User: Which surface of this Entomomonas dehydrogenase does the antibody Fv cover?
Target: MSQSITTTLEQLAHVRQILVALTETEQVSADEHALFIERFDELMQLLQDNAEDSQYLGQEIISQIFFRYPQVAHLIPRELLWFFGGDCLHFMPDEEIDLFQQLEDLQYQAESNGESFNWLQAKQQLLQKKP
Starting Fv: VH: EVQLQQSGAELVKPGASVKLSCTASGFTSNKQIMHWVKQRPEQGLEWIGRIFFAAGETKYDPKFQGKATITADTSSNTAYLQLSSLTSEDTAVYYCARGTSFVYWGQGTTLTVSS VL: DIVLTQSQKFMSTSVGDRVSVTCKASQNVKDKLAWYQQKPGQSPKALIYSATSRQSGVPDRFTGSGSGTDFTLTISNVQSEDLAEYFCQQHYSYPYTFGGGTKLEIK

Predicted starting complex, target first:
């Protein structure tokens, strides 16, 4: 299992704030941007309701940020790409996919043994970085 | 619970083809990465290749190019290994394994190629 | 292809002893090396990832060490159930490769 719904919603809320900040620039179409934010809010509601369609809508919306808003694409948490998967994986190099696969499997193993798992700490250890 | 369940043992004749399967449960199919490994007693473990389920993208050890075809069905969370033009050299146990450090392994499928 | 050499094909030891299984890579694989245990008639079982990190549920007596080209799996206080074959494996570059294996026998 990947990260929790709560963590995912927090990351989406952060991305939403970034997208809203773009409204105050001259670099986006106001009408298209407003519609995109409405779809983003739909995704957050579907995810909160644990609706099946949340995965497919998330794949579409997150992928669309790379096409529509490339200026902020680097600010999207990589964990969101992994969480939604599908077309989102096209924006991840093989080594990053391998990293997240390994993290997810470590999490599954720890949870099956009744242990807690610190995703960020494990990620930093696999990348050989200090927090 | 997470696990990898492989198809049953196969007894096939030389020259035929076979398709082995590996079904993952407890994992999401849109981000599965699955590897296939061949084991013979005297040859040890040999990595055949791997597939990303979502994209259908594969990589193979050159030794298995033309012999093995790896596919996946994301709707059933199943990876397949097809082996063509079977010979006695293809008699082995075949494993599926998940991830870069192969934390999860299937139980293995024994393939026997015999006249 | 990166060749992994386990120079000892067979090792014999006694319960309570300490044994070390070595693995030498033909090229620098950094810490992208894993260790597996395979008991007769069973699938491989992951023991060590990233050269030194123990998989969850693996006893503390299994220790991985090394980096780059020289790696060691150490089994302290060997138990009778440690009778198995041990393989190293690199996932640094394709094709992924395995060591030839080391069969540990318990006297």
């Amino acid at each position: 299992m990947s990260q929790s719904i709560t963590t995912t919603l927090e990351q989406l809320a952060h991305v939403r704030q970034i997208l809203v900040a773009l409204t105050e620039t001259e670099q986006v179409s106001a009408d298209e941007h407003a519609l995109f934010i409405e779809r983003f809010d739909e995704l957050m509601q579907l995810l909160q309701d644990n609706a099946e369609d949340s995965q497919y809508l998330g794949q579409e919306i997150i992928s669309q940020i790379f096409f529509r808003y490339p200026q902020v694409a680097h600010l999207i948490p990589r964990e969101l790409l992994w969480f939604f998967g599908g077309d989102c994986l096209h924006f991840m190099p093989d080594e990053e996919i391998d990293l997240f696969q390994q993290l997810e499997d470590l999490q599954y193993q720890a949870e099956s043994n009744g242990e807690s798992f610190n995703w960020l700490q494990a990620k930093q250890q696999l990348l050989q970085k200090k927090p | 619970e997470v696990q990898l369940q492989q198809s049953g043992a196969e007894l096939v004749k030389p020259g035929a083809s076979v398709k082995l399967s590996c079904t993952a449960s407890g994992f999401t199919s849109n981000k599965q990465i699955m590897h296939w490994v061949k084991q013979r007693p005297e040859q040890g473990l040999e990595w055949i290749g791997r597939i990303f389920f979502a994209a259908g993208e594969t990589k193979y050890d050159p030794k298995f190019q033309g012999k093995a075809t790896i596919t996946a069905d994301t709707s059933s969370n199943t990876a397949y290994l097809q082996l063509s033009s079977l010979t006695s050299e293809d008699t082995a146990v075949y494993y599926c394994a998940r991830g870069t450090s192969f934390v999860y392994w299937g139980q293995g499928t024994t393939l026997t190629v015999s006249s | 292809d990166i060749v992994l050499t386990q120079s000892q094909k067979f090792m014999s030891t006694s319960v309570g002893d300490r044994v070390s299984v070595t693995c030498k890579a033909s090229q620098n694989v950094k810490d992208k090396l894993a260790w597996y245990q395979q008991k007769p008639g069973q699938s491989p079982k992951a023991l060590i990832y990233s050269a030194t990190s123990r998989q969850s549920g693996v006893p503390d007596r299994f220790t991985g060490s090394g980096s780059g080209t020289d790696f060691t799996l150490t089994i302290s206080n060997v138990q009778s159930e440690d009778l198995a074959e041990y393989f190293c494996q690199q996932h640094y570059s394709y094709p992924y490769t395995f060591g030839g294996g080391t069969k540990l026998e318990i006297k």

Reply: It covers a mostly helical face running from about Trp82 to Asn113 of the target, plus Leu126. Nonpolar side chains such as Trp82 and Ile97 lie among acidic ones such as Asp94, Asp98 and Glu104, and VH makes most of the contacts. Numbering is sequential along each chain, not by an antibody scheme. All structures and binding effects here are computed estimates, which only experiments could confirm.

User: The first round is VH Ala55Leu, in CDR-H2. What happens?

Reply: The modelled interface improves greatly. Alanine only grazes target His90, whereas leucine packs against both Leu89 and His90, probably burying more nonpolar surface. Elsewhere, VH Thr28 gains hydrogen bonds to target Tyr108, while VH Asn30 loses its own to the target backbone. Leu55 enters the parent sequence.

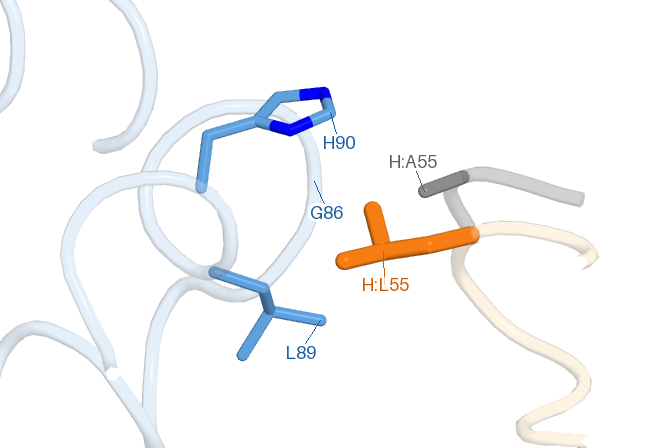
VH Ala55Leu with target Gly86, Leu89 and His90, showing the old side chain in gray, the new in orange and the target in blue. Here and below, any dashes link polar atoms that lie close in one sampled model; only those that persist from model to model count as bonds in the text.

User: What about VH Ser29Pro, in CDR-H1?

Reply: This time the modelled interface deteriorates, so serine stays. Its backbone hydrogen-bonds to target Tyr108, while proline makes no lasting contact. VH Lys31 and Phe52 also come off target Leu89, and VH Lys59 loses its salt bridge to Asp94. Proline restricts the backbone and lacks an amide hydrogen, which may unsettle the loop.

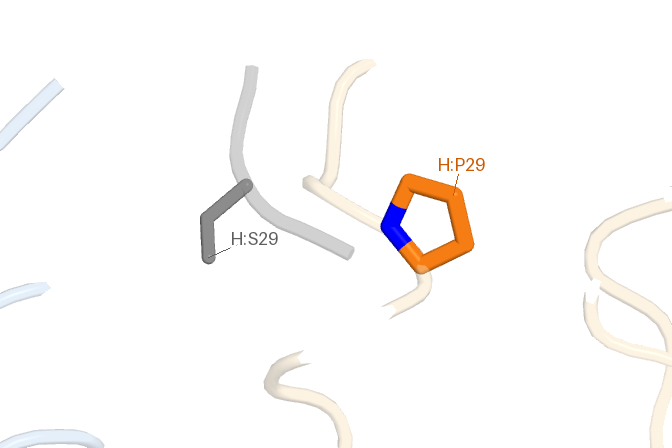
VH Ser29Pro, with the old binder overlaid on the new pose and no target residue near enough to draw.

User: And reversing a charge in CDR-L1 with VL Lys30Asp?

Reply: The modelled interface is essentially unchanged. Lysine merely brushes target Pro131, and aspartate has no stable contact, so there seems to be little at stake. The parent sequence keeps lysine.

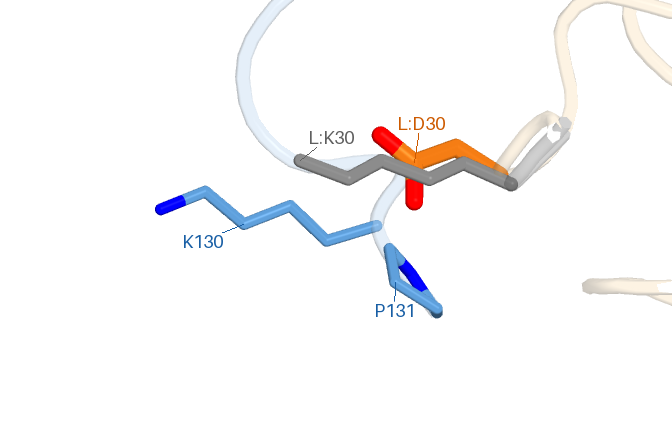
VL Lys30Asp with target Lys130 and Pro131.

User: How does VH Leu55Asp fare?

Reply: It makes the modelled interface deteriorate. The packing on target Leu89 and His90 disappears, and aspartate forms no steady contact in its place. A short, charged side chain is costly to strip of water and probably suits this patch poorly. Leucine remains.

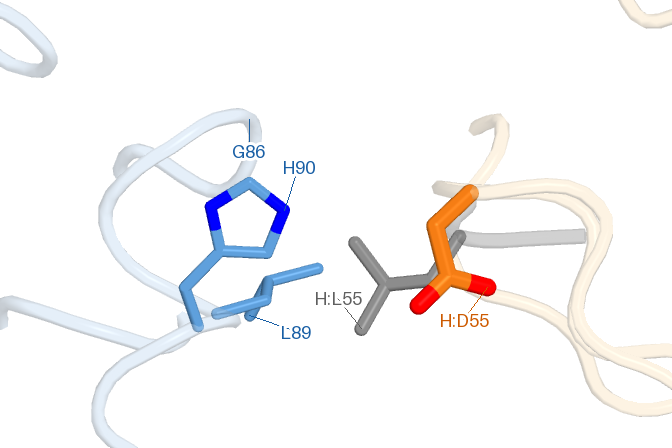
VH Leu55Asp with target Gly86, Leu89 and His90.

User: What does VH Ile33Val do in CDR-H1?

Reply: It leaves the modelled interface about the same. Isoleucine packs on target Ile97, Asp98 and Gln101. Valine, one carbon smaller, reaches only Gln101 but keeps the backbone hydrogen bond to it, which may be enough. The mutation is not carried forward.

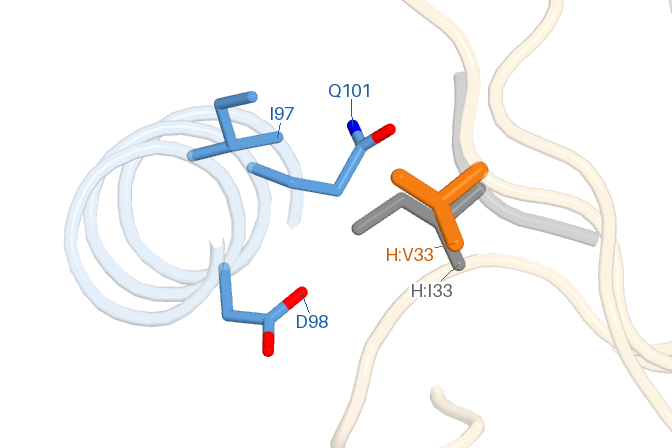
VH Ile33Val with target Ile97, Asp98 and Gln101.

User: In the same loop, what comes of VH Thr28Ile?

Reply: The modelled interface improves, and Ile28 joins the parent sequence. The local contacts do not explain this: threonine hydrogen-bonds to target Tyr108 and the Met1 backbone, while isoleucine has no consistent partner. Elsewhere, VH Val2 gains packing on target Tyr108 and VH Thr100 engages Gln101 and Gln102, though VH Arg98 loses its salt bridge to Glu104. The benefit may be indirect, through a resettling of the loops.

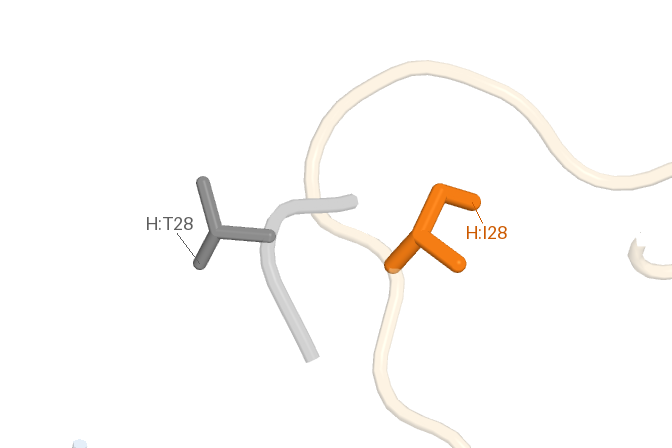
VH Thr28Ile, with the old binder overlaid on the new pose and no target residue near enough to draw.

User: Suppose a side chain is removed, with VL Lys30Gly?

Reply: There is no appreciable change in the modelled interface. Lysine now skims target Lys129 and Lys130, and glycine skims Pro131. As with aspartate, this suggests a peripheral position, and lysine is retained.

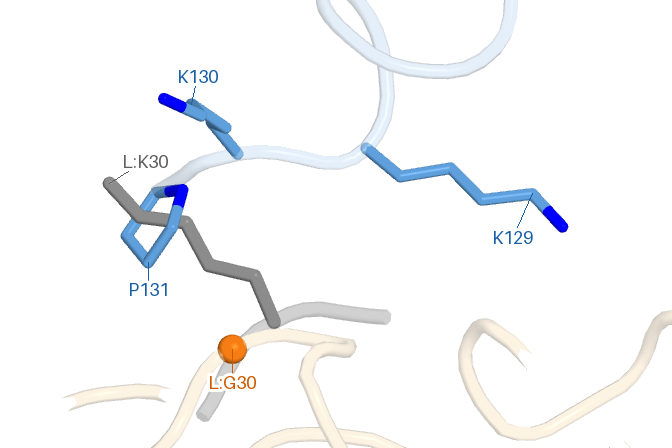
VL Lys30Gly with target Lys129, Lys130 and Pro131.

User: What is the effect of VH Tyr104Trp, in CDR-H3?

Reply: With this mutation the modelled interface improves. In the current parent sequence, tyrosine sits only lightly against target Asp105, Tyr108 and Gln109, whereas tryptophan packs on all of them. Its larger ring system plausibly covers these neighbouring helical turns more fully. Trp104 is carried forward.

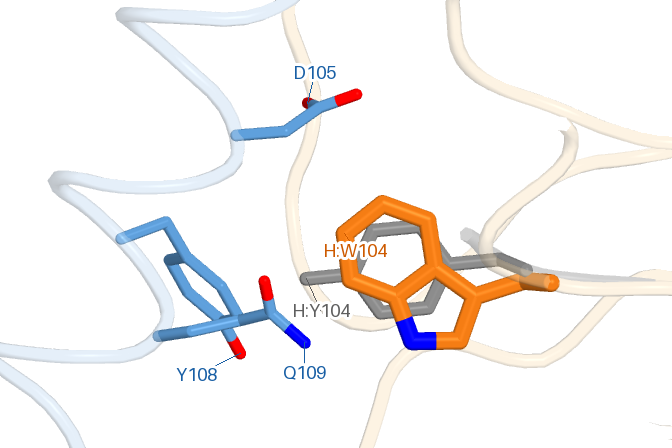
VH Tyr104Trp with target Asp105, Tyr108 and Gln109.

User: And next door, VH Val103Thr?

Reply: The modelled interface holds level. Valine has only glancing contact with target Asp105 and Gln109, and the similarly shaped but polar threonine just brushes Gln109. VH Ser101 gains a hydrogen bond to target Gln102 while VL Tyr94 loses one to Asp98. Valine stays.

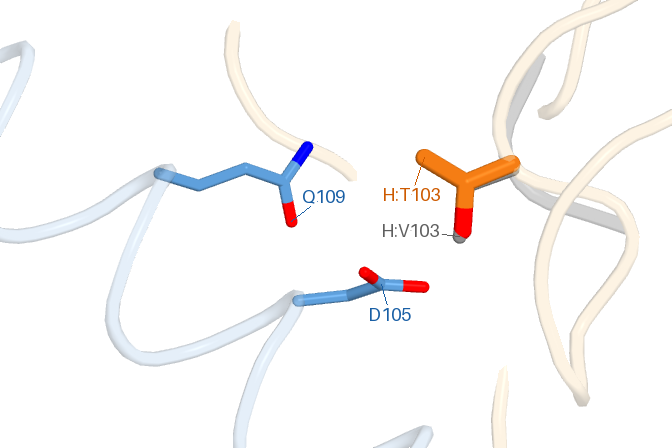
VH Val103Thr with target Asp105 and Gln109.

User: How about VH Val103Ser?

Reply: Again the modelled interface hardly moves. Serine also grazes target Gln109, and the bond from VH Ser101 to Gln102 reappears. This position seems too lightly buried to discriminate among these small side chains, so the parent sequence stands.

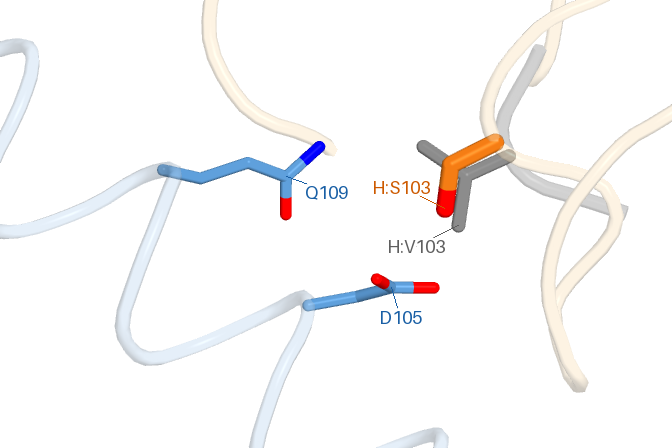
VH Val103Ser with target Asp105 and Gln109.

User: What happens with the framework mutation VL Tyr49Trp?

Reply: It makes no real difference to the modelled interface. Tyrosine packs on target Leu106, and tryptophan reaches Leu126 as well. Either ring appears to suit this nonpolar spot, and the contacts do not show why the extra reach brings no gain. Tyrosine is kept.

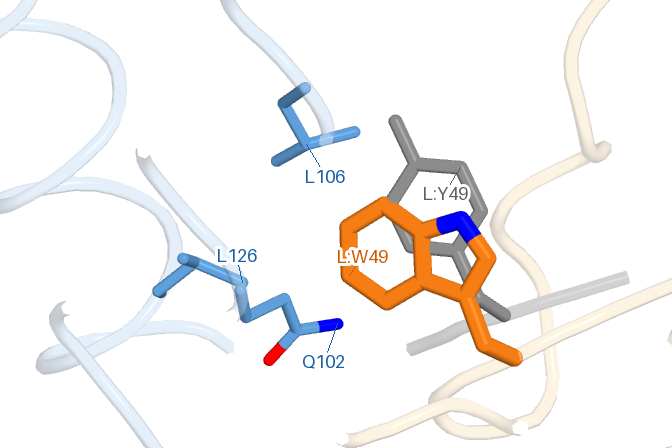
VL Tyr49Trp with target Gln102, Leu106 and Leu126.

User: What does a positive charge do, with VH Leu55Arg?

Reply: The modelled interface deteriorates. Arginine forms a salt bridge to target Asp94 but gives up the packing on Leu89 and His90. A charge pair that must compete with water probably cannot repay that loss, so leucine stays.

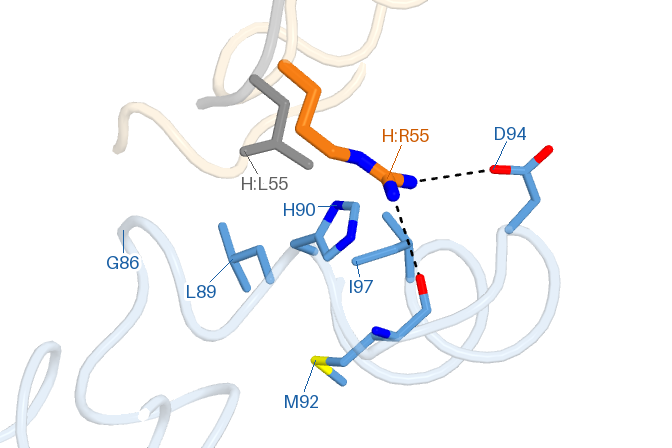
VH Leu55Arg with target Leu89, His90, Asp94 and nearby residues.

User: And VH Leu55Ile?

Reply: Here the modelled interface stays comparable. Isoleucine packs on target Leu89 and His90 just as leucine does. Alongside alanine, aspartate and arginine, this suggests that nonpolar bulk matters more than the exact branching. The parent sequence keeps leucine.

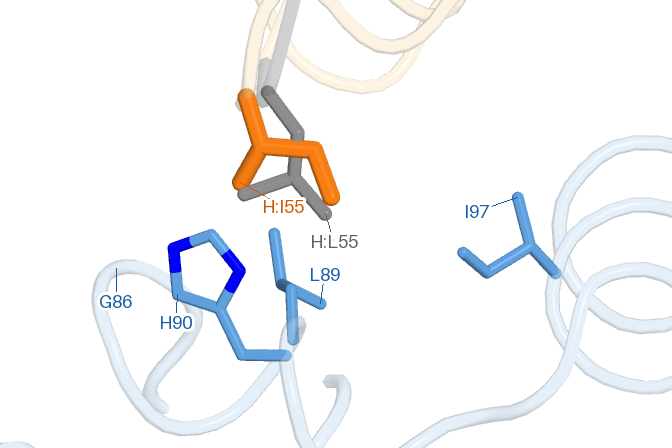
VH Leu55Ile with target Gly86, Leu89, His90 and Ile97.

User: What follows from VH Ile33Glu?

Reply: The modelled interface deteriorates sharply. Isoleucine packs on target Asp98 and Gln101; glutamate keeps Gln101 but brings its negative charge close to Asp98. The pose shifts, VH Arg50 loses its salt bridge to Asp98, and VH Lys31 and Phe52 lose packing on target Leu89 and Trp82, respectively. Since neutral valine is tolerated, repulsion is the likely cause. Isoleucine remains.

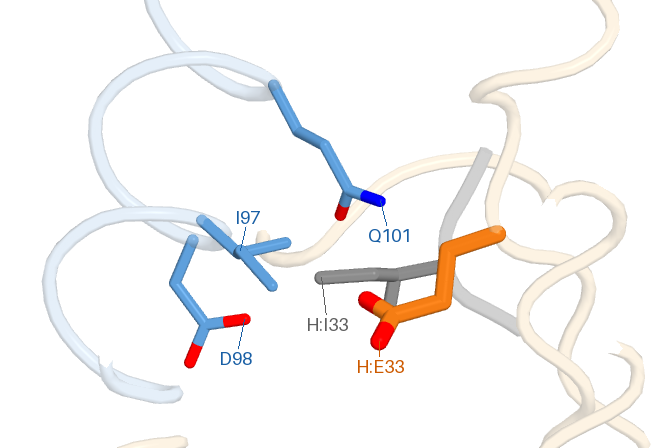
VH Ile33Glu with target Ile97, Asp98 and Gln101.

User: What about VH Phe27Leu, in CDR-H1?

Reply: Little changes in the modelled interface. Phenylalanine packs on target Glu104 and Tyr108, and leucine keeps only Tyr108. Nonpolar contact with that ring may be sufficient, but the mutation offers no advantage and is not adopted.

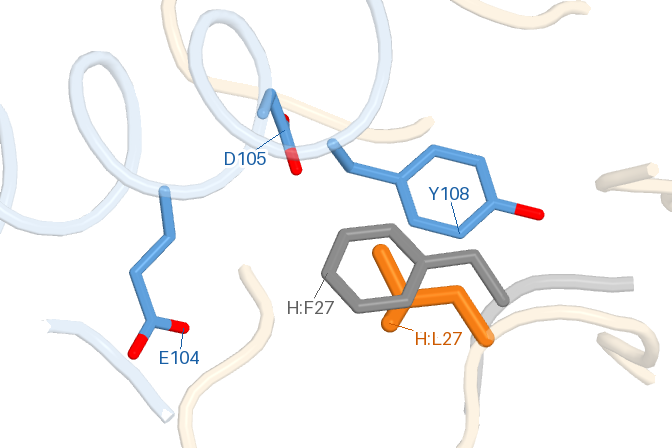
VH Phe27Leu with target Glu104, Asp105 and Tyr108.

User: Which design is best overall?

Reply: It is the one carrying VH Thr28Ile, Ala55Leu and Tyr104Trp, with VL unchanged. Its modelled interface is confidently predicted and greatly improved over the start.
Final Fv: VH: EVQLQQSGAELVKPGASVKLSCTASGFISNKQIMHWVKQRPEQGLEWIGRIFFALGETKYDPKFQGKATITADTSSNTAYLQLSSLTSEDTAVYYCARGTSFVWWGQGTTLTVSS VL: DIVLTQSQKFMSTSVGDRVSVTCKASQNVKDKLAWYQQKPGQSPKALIYSATSRQSGVPDRFTGSGSGTDFTLTISNVQSEDLAEYFCQQHYSYPYTFGGGTKLEIK

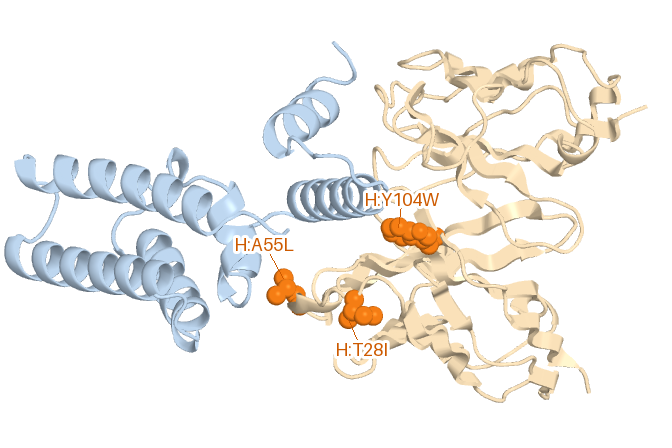
The whole final complex, with the target in pale blue, the binder in pale orange and the side chains that differ from the start as orange spheres.

User: So what does this target want from a binder?

Reply: The predictions favor nonpolar packing on both sides of an acidic centre. On one side, leucine or isoleucine at VH 55 covers target Leu89 and His90, while VH Lys31 and Phe52 lie against Trp82 and Leu89. On the other, tryptophan at VH 104 spans target Asp105, Tyr108 and Gln109, phenylalanine or leucine at VH 27 meets Tyr108, and an aromatic ring at VL 49 rests on Leu106.

In the centre, they favor isoleucine or valine at VH 33, against target Gln101. VH Arg50 and Lys59 pair with target Asp98 and Asp94, and VH Thr100, VL Tyr94 and VL Tyr96 hydrogen-bond to Asp98, though no round tests these positions directly. Isoleucine is preferred to threonine at VH 28, apparently indirectly, while VL 30 and VH 103 tolerate the substitutions tried.

The predictions argue against either charge at VH 55, proline at VH 29 and, most strongly, an acidic side chain at VH 33 beside target Asp98.